Scientist: The target is an XRE family transcriptional regulator from Actinomycetes, and the binder is a 72-residue minibinder.

Target sequence: MDRPGLAAFLRRRRAGLSPSDVGLPETSRRRTPGLRREEVAVLAGVSSDFYARLEQARGSDPSESVVAALARALRCTPDEKDHLFRLAGVPVPPRQVARHLDPGLRHLATHLDGLPTCVYNDLGEVLYTNALDDALHGRDELRPGRDSNVYWRWFTCPASRDRVPEADRARLSAAHVSDLRATYSRRAEDAQITGLVDDLAAHSAEFRMLWDRHEVAVRRVDLKEVRHPTVGLVRLRCQVLVTPETGVRMRILLPLEGTDAAEKLELLRVLGTQRFSRRSEDAGHAPQGRARGAHHR

Starting binder: MRKRTREEDELLFKAYLDIFAPQLENSNTIEADGAFLDLIASLSDDLFQEFREKFKKMKFKYERLRQERDKQ

Folding the sequences together gives this model.
């Protein structure tokens, strides 16, 4: 344990945050720039006395759960959290792949039933979709395993792109590679991410080419168009919530103002509750031998 | 350890909405940290419903700023 280094890190992080940065009110009696020690203690769920001793390089060694709570309270990035663990003399845990939906994230996602919503982890594994998102994307064709993985499906299953206008596909490919590159860097030699990347590179020349460019951050696409076989073109804004600690993403699609997207989403919501036929997905457009399994259940 | 009161929860969720709004000025991504997720999981039904409605109607300043520049 590096007690002086831990104390200095805690003081620096606390001094660099304002009450508004962490959702606390500002008061006219505040004398200290940054957060007060008692405010950090409340956010971390520890006693003020315990936290103050840590900042003085004194007191008991913090547990792994306390160090994690402090990292959360102080808005540490994943790298800063790992550094805090090292300073505290606590083993840096492997960053586990989130395969269960965090209760708060589940609560929010399950109450966005008017907006297409998908949650996936940083390996691209889908944890949740709502019925409207499934209806918009025709997801009833998803299979277990990698066929439900966002990255795998995009690069290896041509049908996954059918509802995305051609002009948007290159940008979405670059954004997916950028996201996966970030995961690869954070998980450093984790077999789950290295295996996925190797398999994608083996199965997709497009992925391999984009991956080998090593391009830095790509501008996120916030405008999205989806071509739906029944309601036509739906123009949307893409909103993302990311959990910095786990890299889980909740992607929400909002109707673009000034378009008929909201009306089209409402129609899809009603049609989605009556899933007795897939005729609209195949009407007049499917040659025999197309990916009929995606649209015939 | 002292649990948050209902008043503290209400102040925190409103402050998170204020934190999210400027993140949207230049990005479509907001950071939903563990403290936010713990708060959401613990909100009373009425506070959660208020948060949800505000979240769904949260202003998309990035889109407006882009549209205003395009009209120059």
């Amino acid at each position: 344990m590096d007690r002086p280094g831990l104390a200095a890190f805690l003081r620096r992080r606390r001094a660099g945050l304002s009450p508004s940065d962490v959702g606390l009110p500002e008061t006219s009696r505040r004398r200290t720039p940054g957060l007060r020690r008692e405010e950090v203690a409340v956010l971390a769920g520890v006693s003020s006395d315990f936290y103050a001793r840590l900042e003085q390089a004194r007191g008991s060694d913090p547990s792994e759960s306390v160090v994690a709570a402090l990292a959360r309270a102080l808005r540490c990035t994943p790298d800063e959290k790992d550094h805090l663990f090292r300073l505290a003399g606590v083993p840096v845990p492997p960053r586990q792949v989130a395969r269960h939906l965090d209760p708060g994230l589940r609560h929010l996602a399950t109450h966005l039933d008017g907006l297409p919503t998908c949650v996936y982890n940083d390996l691209g594994e889908v944890l949740y979709t709502n019925a409207l998102d499934d209806a918009l994307h025709g997801r009833d064709e998803l299979r277990p395993g990698r066929d439900s993985n966002v990255y795998w499906r995009w690069f290896t299953c041509p049908a996954s792109r059918d509802r995305v206008p051609e002009a948007d596909r290159a940008r979405l490919s670059a954004a997916h590679v950028s996201d996966l590159r970030a995961t690869y860097s954070r998980r450093a030699e984790d077999a789950q991410i290295t295996g996925l990347v190797d398999d994608l590179a083996a199965h997709s020349a497009e992925f391999r080419m984009l991956w080998d460019r090593h391009e830095v951050a790509v501008r996120r696409v916030d405008l999205k168009e989806v071509r739906h076989p029944t309601v036509g073109l739906v123009r949307l804004r893409c909103q993302v919530l990311v959990t910095p600690e786990t890299g889980v993403r909740m992607r929400i699609l909002l109707p673009l103002e000034g378009t008929d997207a909201a009306e089209k989403l409402e129609l899809l919501r009603v049609l989605g509750t009556q899933r007795f036929s897939r005729r609209s997905e195949d009407a007049g457009h499917a040659p025999q031998g197309r990916a009929r399994g995606a649209h015939h259940r | 350890m002292r649990k948050r009161t209902r008043e503290e929860d209400e102040l925190l969720f409103k402050a998170y909405l204020d934190i999210f709004a400027p993140q949207l000025e230049n990005s479509n991504t907001i950071e939903a940290d563990g403290a936010f997720l713990d708060l959401i999981a613990s909100l009373s039904d009425d506070l959660f419903q208020e948060f949800r409605e505000k979240f769904k109607k949260m202003k998309f300043k990035y889109e407006r700023l882009r549209q205003e520049r395009d009209k120059q």

What is the site like?

Colleague: On the target, it spans a strand around V240 to V242, a helix from P103 to H111, and patches near G23 and R72. The binder pairs a short strand with the target's and sets three helices around it. All structures and binding changes here come from computational prediction, not laboratory measurement.

Scientist: Take A to F at position 32 of the binder. This strand alanine touches the target's L241 and pairs with the V242 backbone. What happens?

Colleague: Predicted affinity is lower than for the incumbent, the best design so far. The mutant has no reliable placement; a ring may be too bulky beside the paired strands.

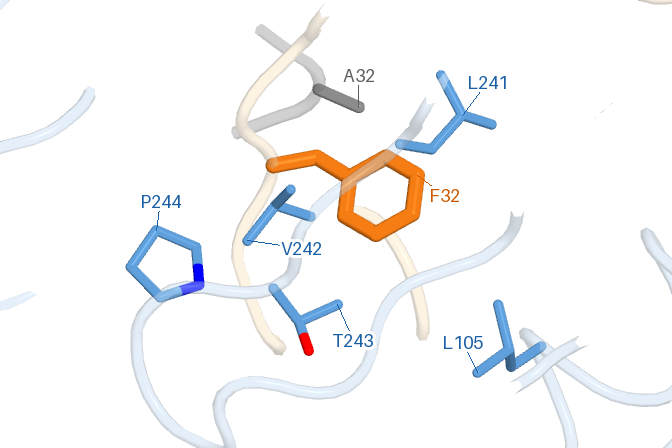
A to F at position 32, with the old side chain gray, the new one orange, and target residues including L241 and V242 blue. Only one of the repeated predictions is pictured each time, with dashes for its possible hydrogen bonds; some don't hold up in repeat predictions, and the text doesn't count them.

Scientist: What about D to E at position 33? This loop aspartate forms a salt bridge with the target's R75.

Colleague: The swap is predicted to be strongly deleterious, and the binding mode becomes uncertain. Charge is preserved, so the extra length may be the problem, at least in this background.

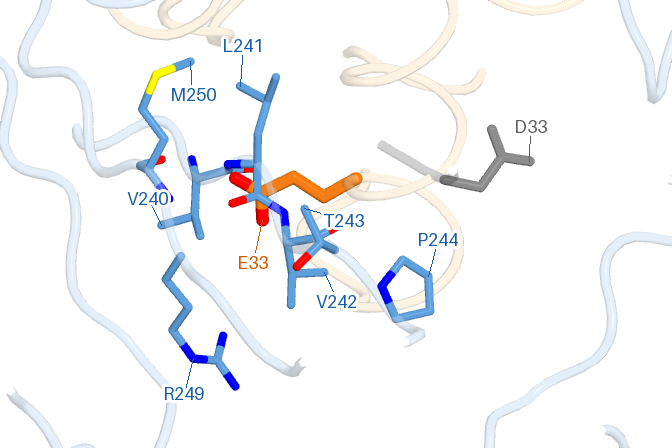
D to E at position 33, overlaid on the earlier pose near target V242 and P244.

Scientist: And D to R at position 33, replacing that same partner of R75?

Colleague: Predicted affinity is much lower, with no dependable complex. A positive charge facing the target's arginine plausibly turns attraction into repulsion.

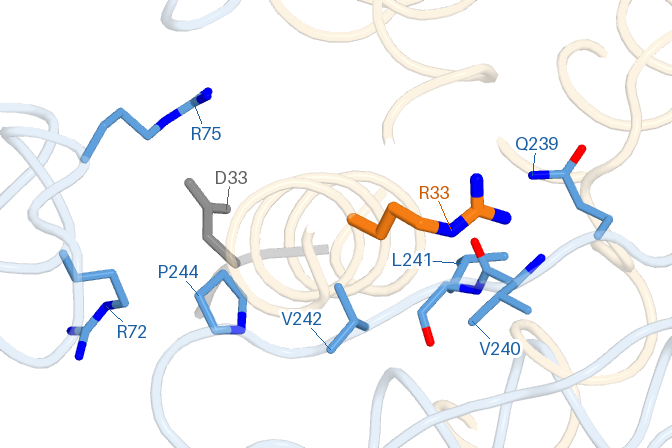
D to R at position 33, overlaid on the earlier pose near target R72 and R75.

Scientist: In the binder's second helix, I40 rests against the target's G104 and H107. How does I to Q at position 40 fare?

Colleague: It is predicted to be highly deleterious. The new contacts are uncertain, but glycine lets a neighbour approach closely, and a polar amide probably covers that surface poorly.

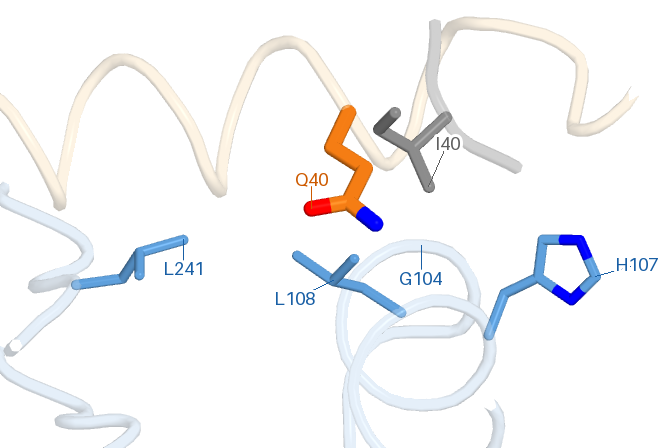
I to Q at position 40, overlaid on the earlier pose near target G104 and H107.

Scientist: Consider F to T at position 55, in the third helix, where the ring meets the target's L241 and I252.

Colleague: Predicted affinity is far lower, and the binder cannot be placed reliably. Threonine is likely too small and polar to fill that hydrophobic space.

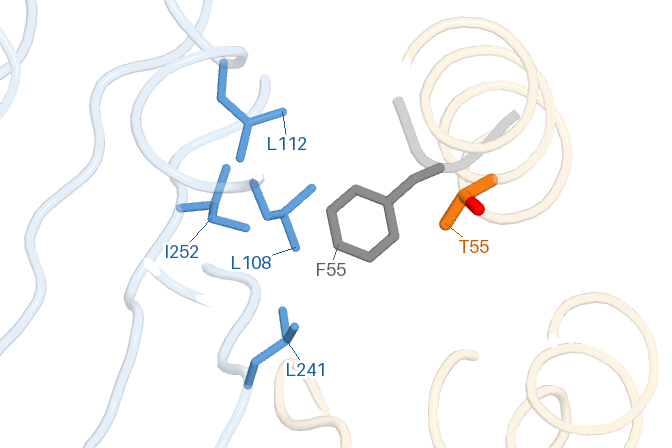
F to T at position 55, overlaid on the earlier pose near target L241 and I252.

Scientist: What about A to N at position 35 with E to A at position 63? In the second helix, A35 grazes the target's R72. In the third, E63 touches the target's R237 and lies near its D222.

Colleague: Together they are predicted to be strongly beneficial, and this mutant becomes the incumbent. N35 has no consistent partner here, while A63 lightly brushes the target's R237, Q239 and L254. Elsewhere, binder F60 gains target P255 and binder R64 forms a salt bridge with target E257, though binder F51 loses target L108. Removing the repulsion from D222 may help, but neither swap is tested alone.

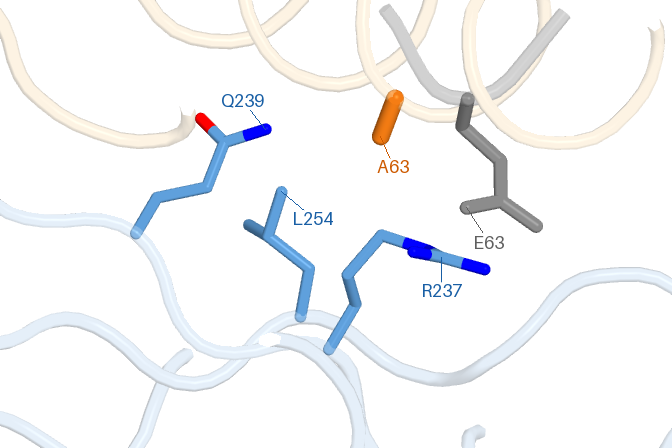
E to A at position 63 near target R237, Q239 and L254, with the old binder overlaid on the new pose.

Scientist: D18, in the binder's first helix, has no regular target partner. What does D to R at position 18 do?

Colleague: Predicted affinity is higher, so the swap is carried forward. R18 lies against the target's G23 and hydrogen bonds to its backbone, while binder R2 gains hydrogen bonds to the backbone of target G45 and V46. Arginine probably supplies the reach and donor groups that aspartate lacks.

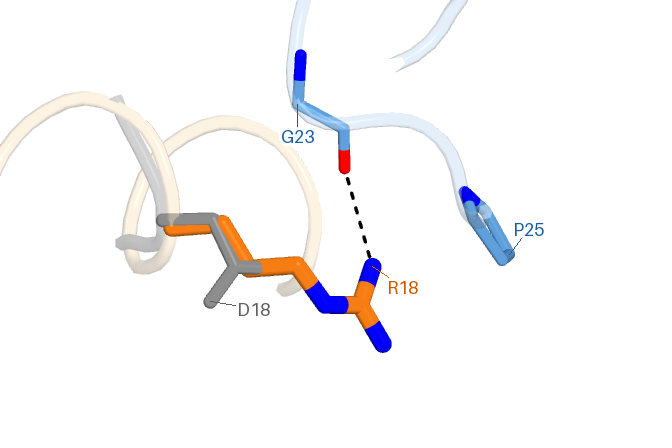
D to R at position 18 near target G23 and P25, with the old binder overlaid on the new pose.

Scientist: Take L to R at position 11 with F to H at position 60. First-helix L11 touches the target's L24, and third-helix F60 its L115, L254 and P255.

Colleague: The pair is predicted to be deleterious. R11 still meets L24, but H60 leaves the hydrophobic patch and only skims the target's R237, and other contacts shift. Losing that patch is a plausible cause, although the arginine could contribute.

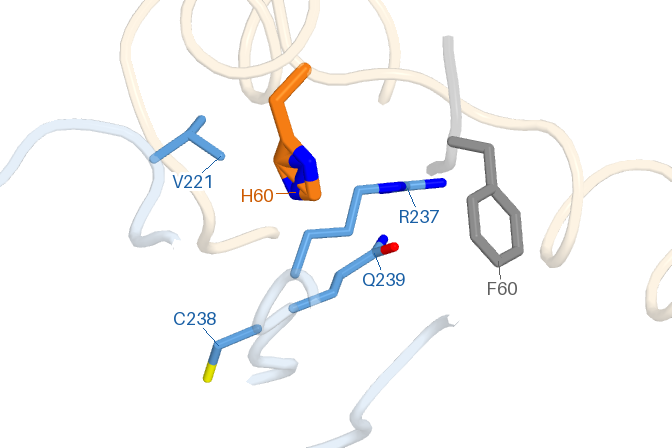
F to H at position 60 near target R237, with the old binder overlaid on the new pose.

Scientist: How about I to R at position 30? This strand residue pairs with the backbone of the target's V240 and V242, and contacts L241.

Colleague: Predicted affinity is much lower, and no trustworthy arrangement emerges. A long, charged side chain beside L241 may disrupt the strand pairing.

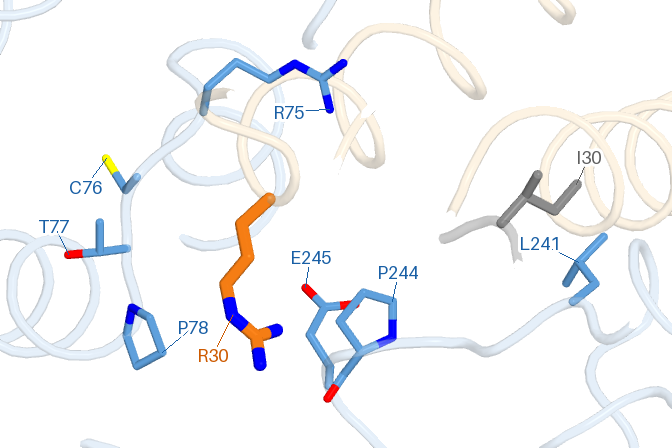
I to R at position 30, overlaid on the earlier pose near target R75 and L241.

Scientist: Third-helix K59 touches the target's Q239 and I252, and its backbone hydrogen bonds to Q239. What follows from K to L at position 59?

Colleague: The swap is predicted to be beneficial and joins the incumbent. L59 makes only glancing contact with the target's Q239, I252 and L254, so contacts alone don't explain the gain. Perhaps these largely nonpolar surroundings prefer an uncharged side chain.

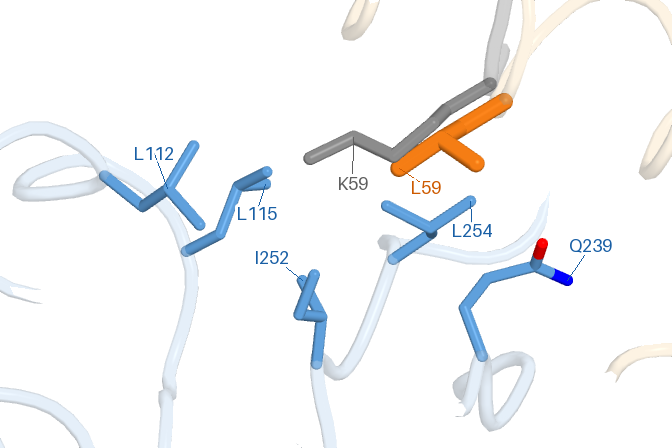
K to L at position 59, with target Q239, I252 and L254.

Scientist: Suppose D to E at position 33 comes with Q to I at position 67. D33 now touches the target's R72. Third-helix Q67 meets the target's R237 and L256 and hydrogen bonds to the E257 backbone.

Colleague: That is predicted to be neutral, so the incumbent stays. E33 touches the target's R72 and P244, and I67 retains only R237. Glutamate may be tolerated now because position 33 no longer bridges to R75, though compensation by I67 is possible.

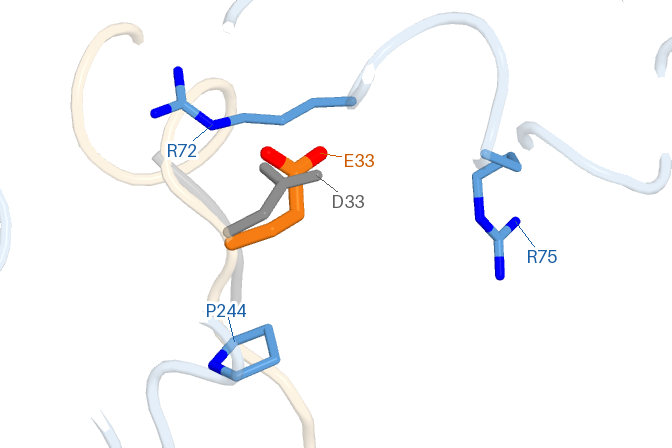
D to E at position 33, with target R72, R75 and P244.

Scientist: And R to T at position 52? This third-helix arginine leans on the target's H111 and hydrogen bonds to its backbone.

Colleague: Predicted affinity is about the same, and the incumbent keeps arginine. T52 loses the bond and just brushes the target's L108 and H111, suggesting that the bond adds little.

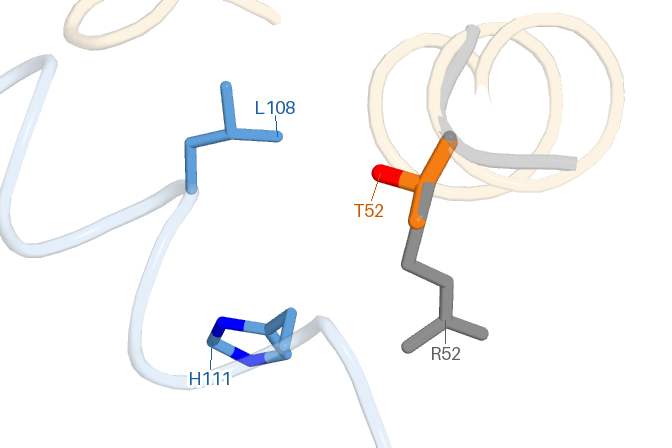
R to T at position 52, with target L108 and H111.

Scientist: A turn along, binder K56 contacts the target's L112 and L115. What about K to H at position 56?

Colleague: This swap is predicted to be neutral and is not kept. H56 only grazes L115, so close packing here seems dispensable.

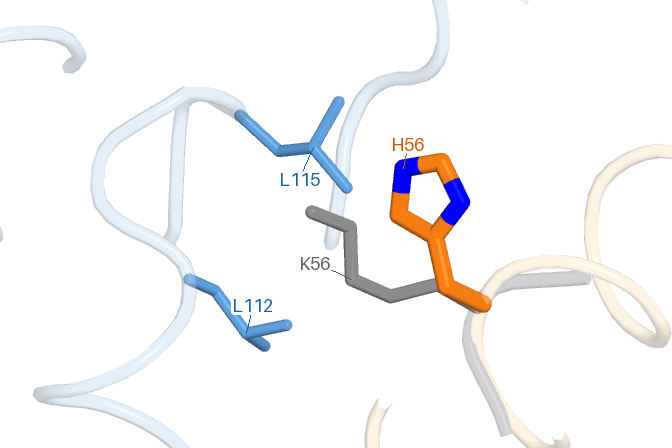
K to H at position 56, with target L112 and L115.

Scientist: How does L to F at position 59 compare, given leucine's light contact with the target's Q239, I252 and L254?

Colleague: Predicted affinity is essentially unchanged, and leucine stays. The ring sits more fully against those residues, which suggests that replacing lysine with something nonpolar matters more than adding bulk.

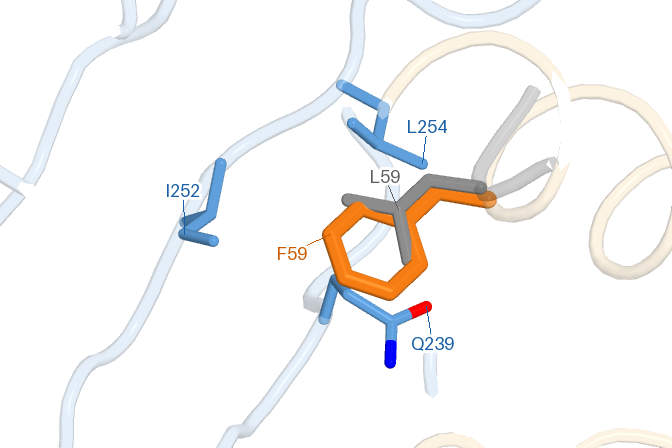
L to F at position 59, with target Q239, I252 and L254.

Scientist: Consider A to V at position 15 with I to M at position 30. First-helix A15 touches the target's G23, while I30 pairs with the target strand beside L241.

Colleague: This mutant is predicted to be strongly deleterious. M30 preserves the strand contacts, but V15 loses G23, and binder R2 loses target G45 and V46. Branched valine may displace the first helix, yet a cost from methionine cannot be excluded.

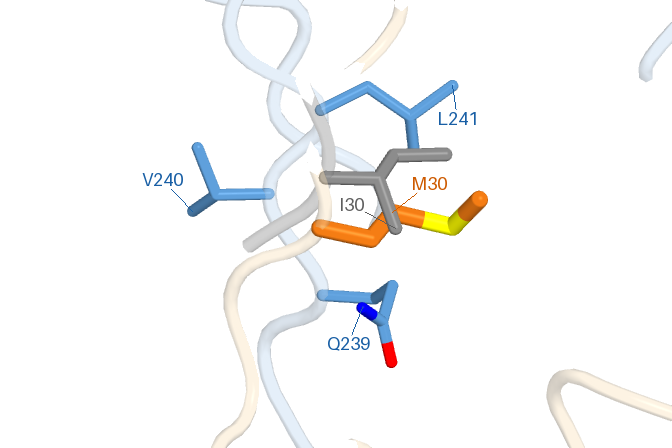
I to M at position 30, with target Q239, V240 and L241.

Scientist: What about A to S at position 15 alone, at that same contact with G23?

Colleague: It is predicted to be neutral, so alanine remains. Serine still touches G23, consistent with a spot that suits small side chains.

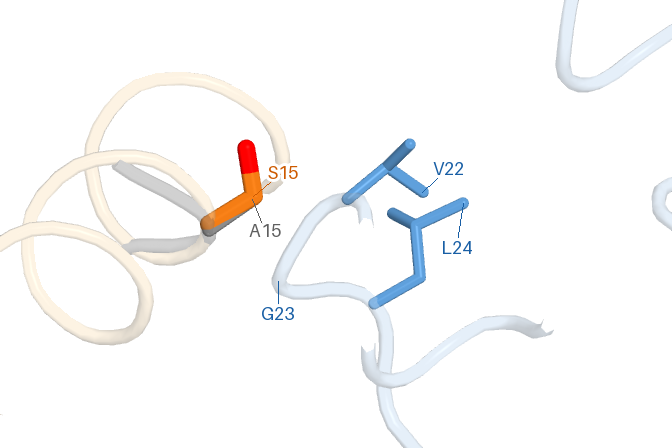
A to S at position 15, with target V22, G23 and L24.

Scientist: Which design ranks highest overall?

Colleague: The incumbent, whose predicted affinity is far higher than the start's. It carries D to R at position 18, A to N at position 35, K to L at position 59 and E to A at position 63.

Final binder: MRKRTREEDELLFKAYLRIFAPQLENSNTIEADGNFLDLIASLSDDLFQEFREKFKKMLFKYARLRQERDKQ

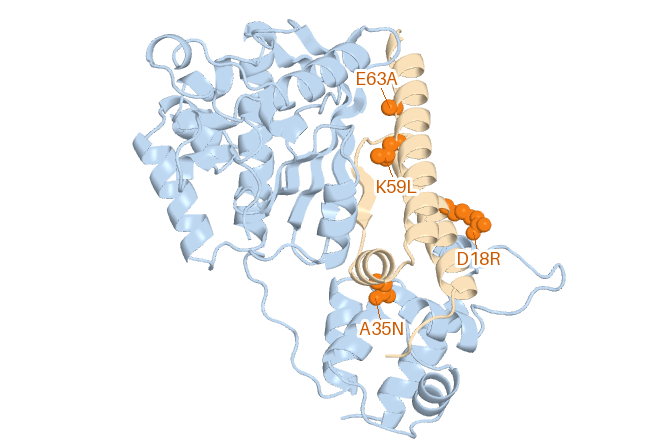
The whole final complex, with the target pale blue, the binder pale orange, and side chains that differ from the start as orange spheres.

Scientist: So what does this target want from a binder?

Colleague: The predictions favor a binder strand paired with the target's V240 to V242, with isoleucine at position 30 and a small residue at 32. They favor hydrophobic side chains at binder positions 40, 55, 59 and probably 60, facing the target's helix and strands. By the target's G23, they favor arginine at 18 and probably a small residue at 15.

Binder N35 and A63 are favored as a pair. In the final model, N35 hydrogen bonds to the target's R72 and the backbone of its L43 and A69, while A63 avoids placing an acid near target D222.

The predictions argue against arginine at 30 or 33, a large ring at 32, polar replacements at 40 or 55, and lengthening D33 while it bridges to the target's R75. Binder positions 52 and 56 appear more forgiving.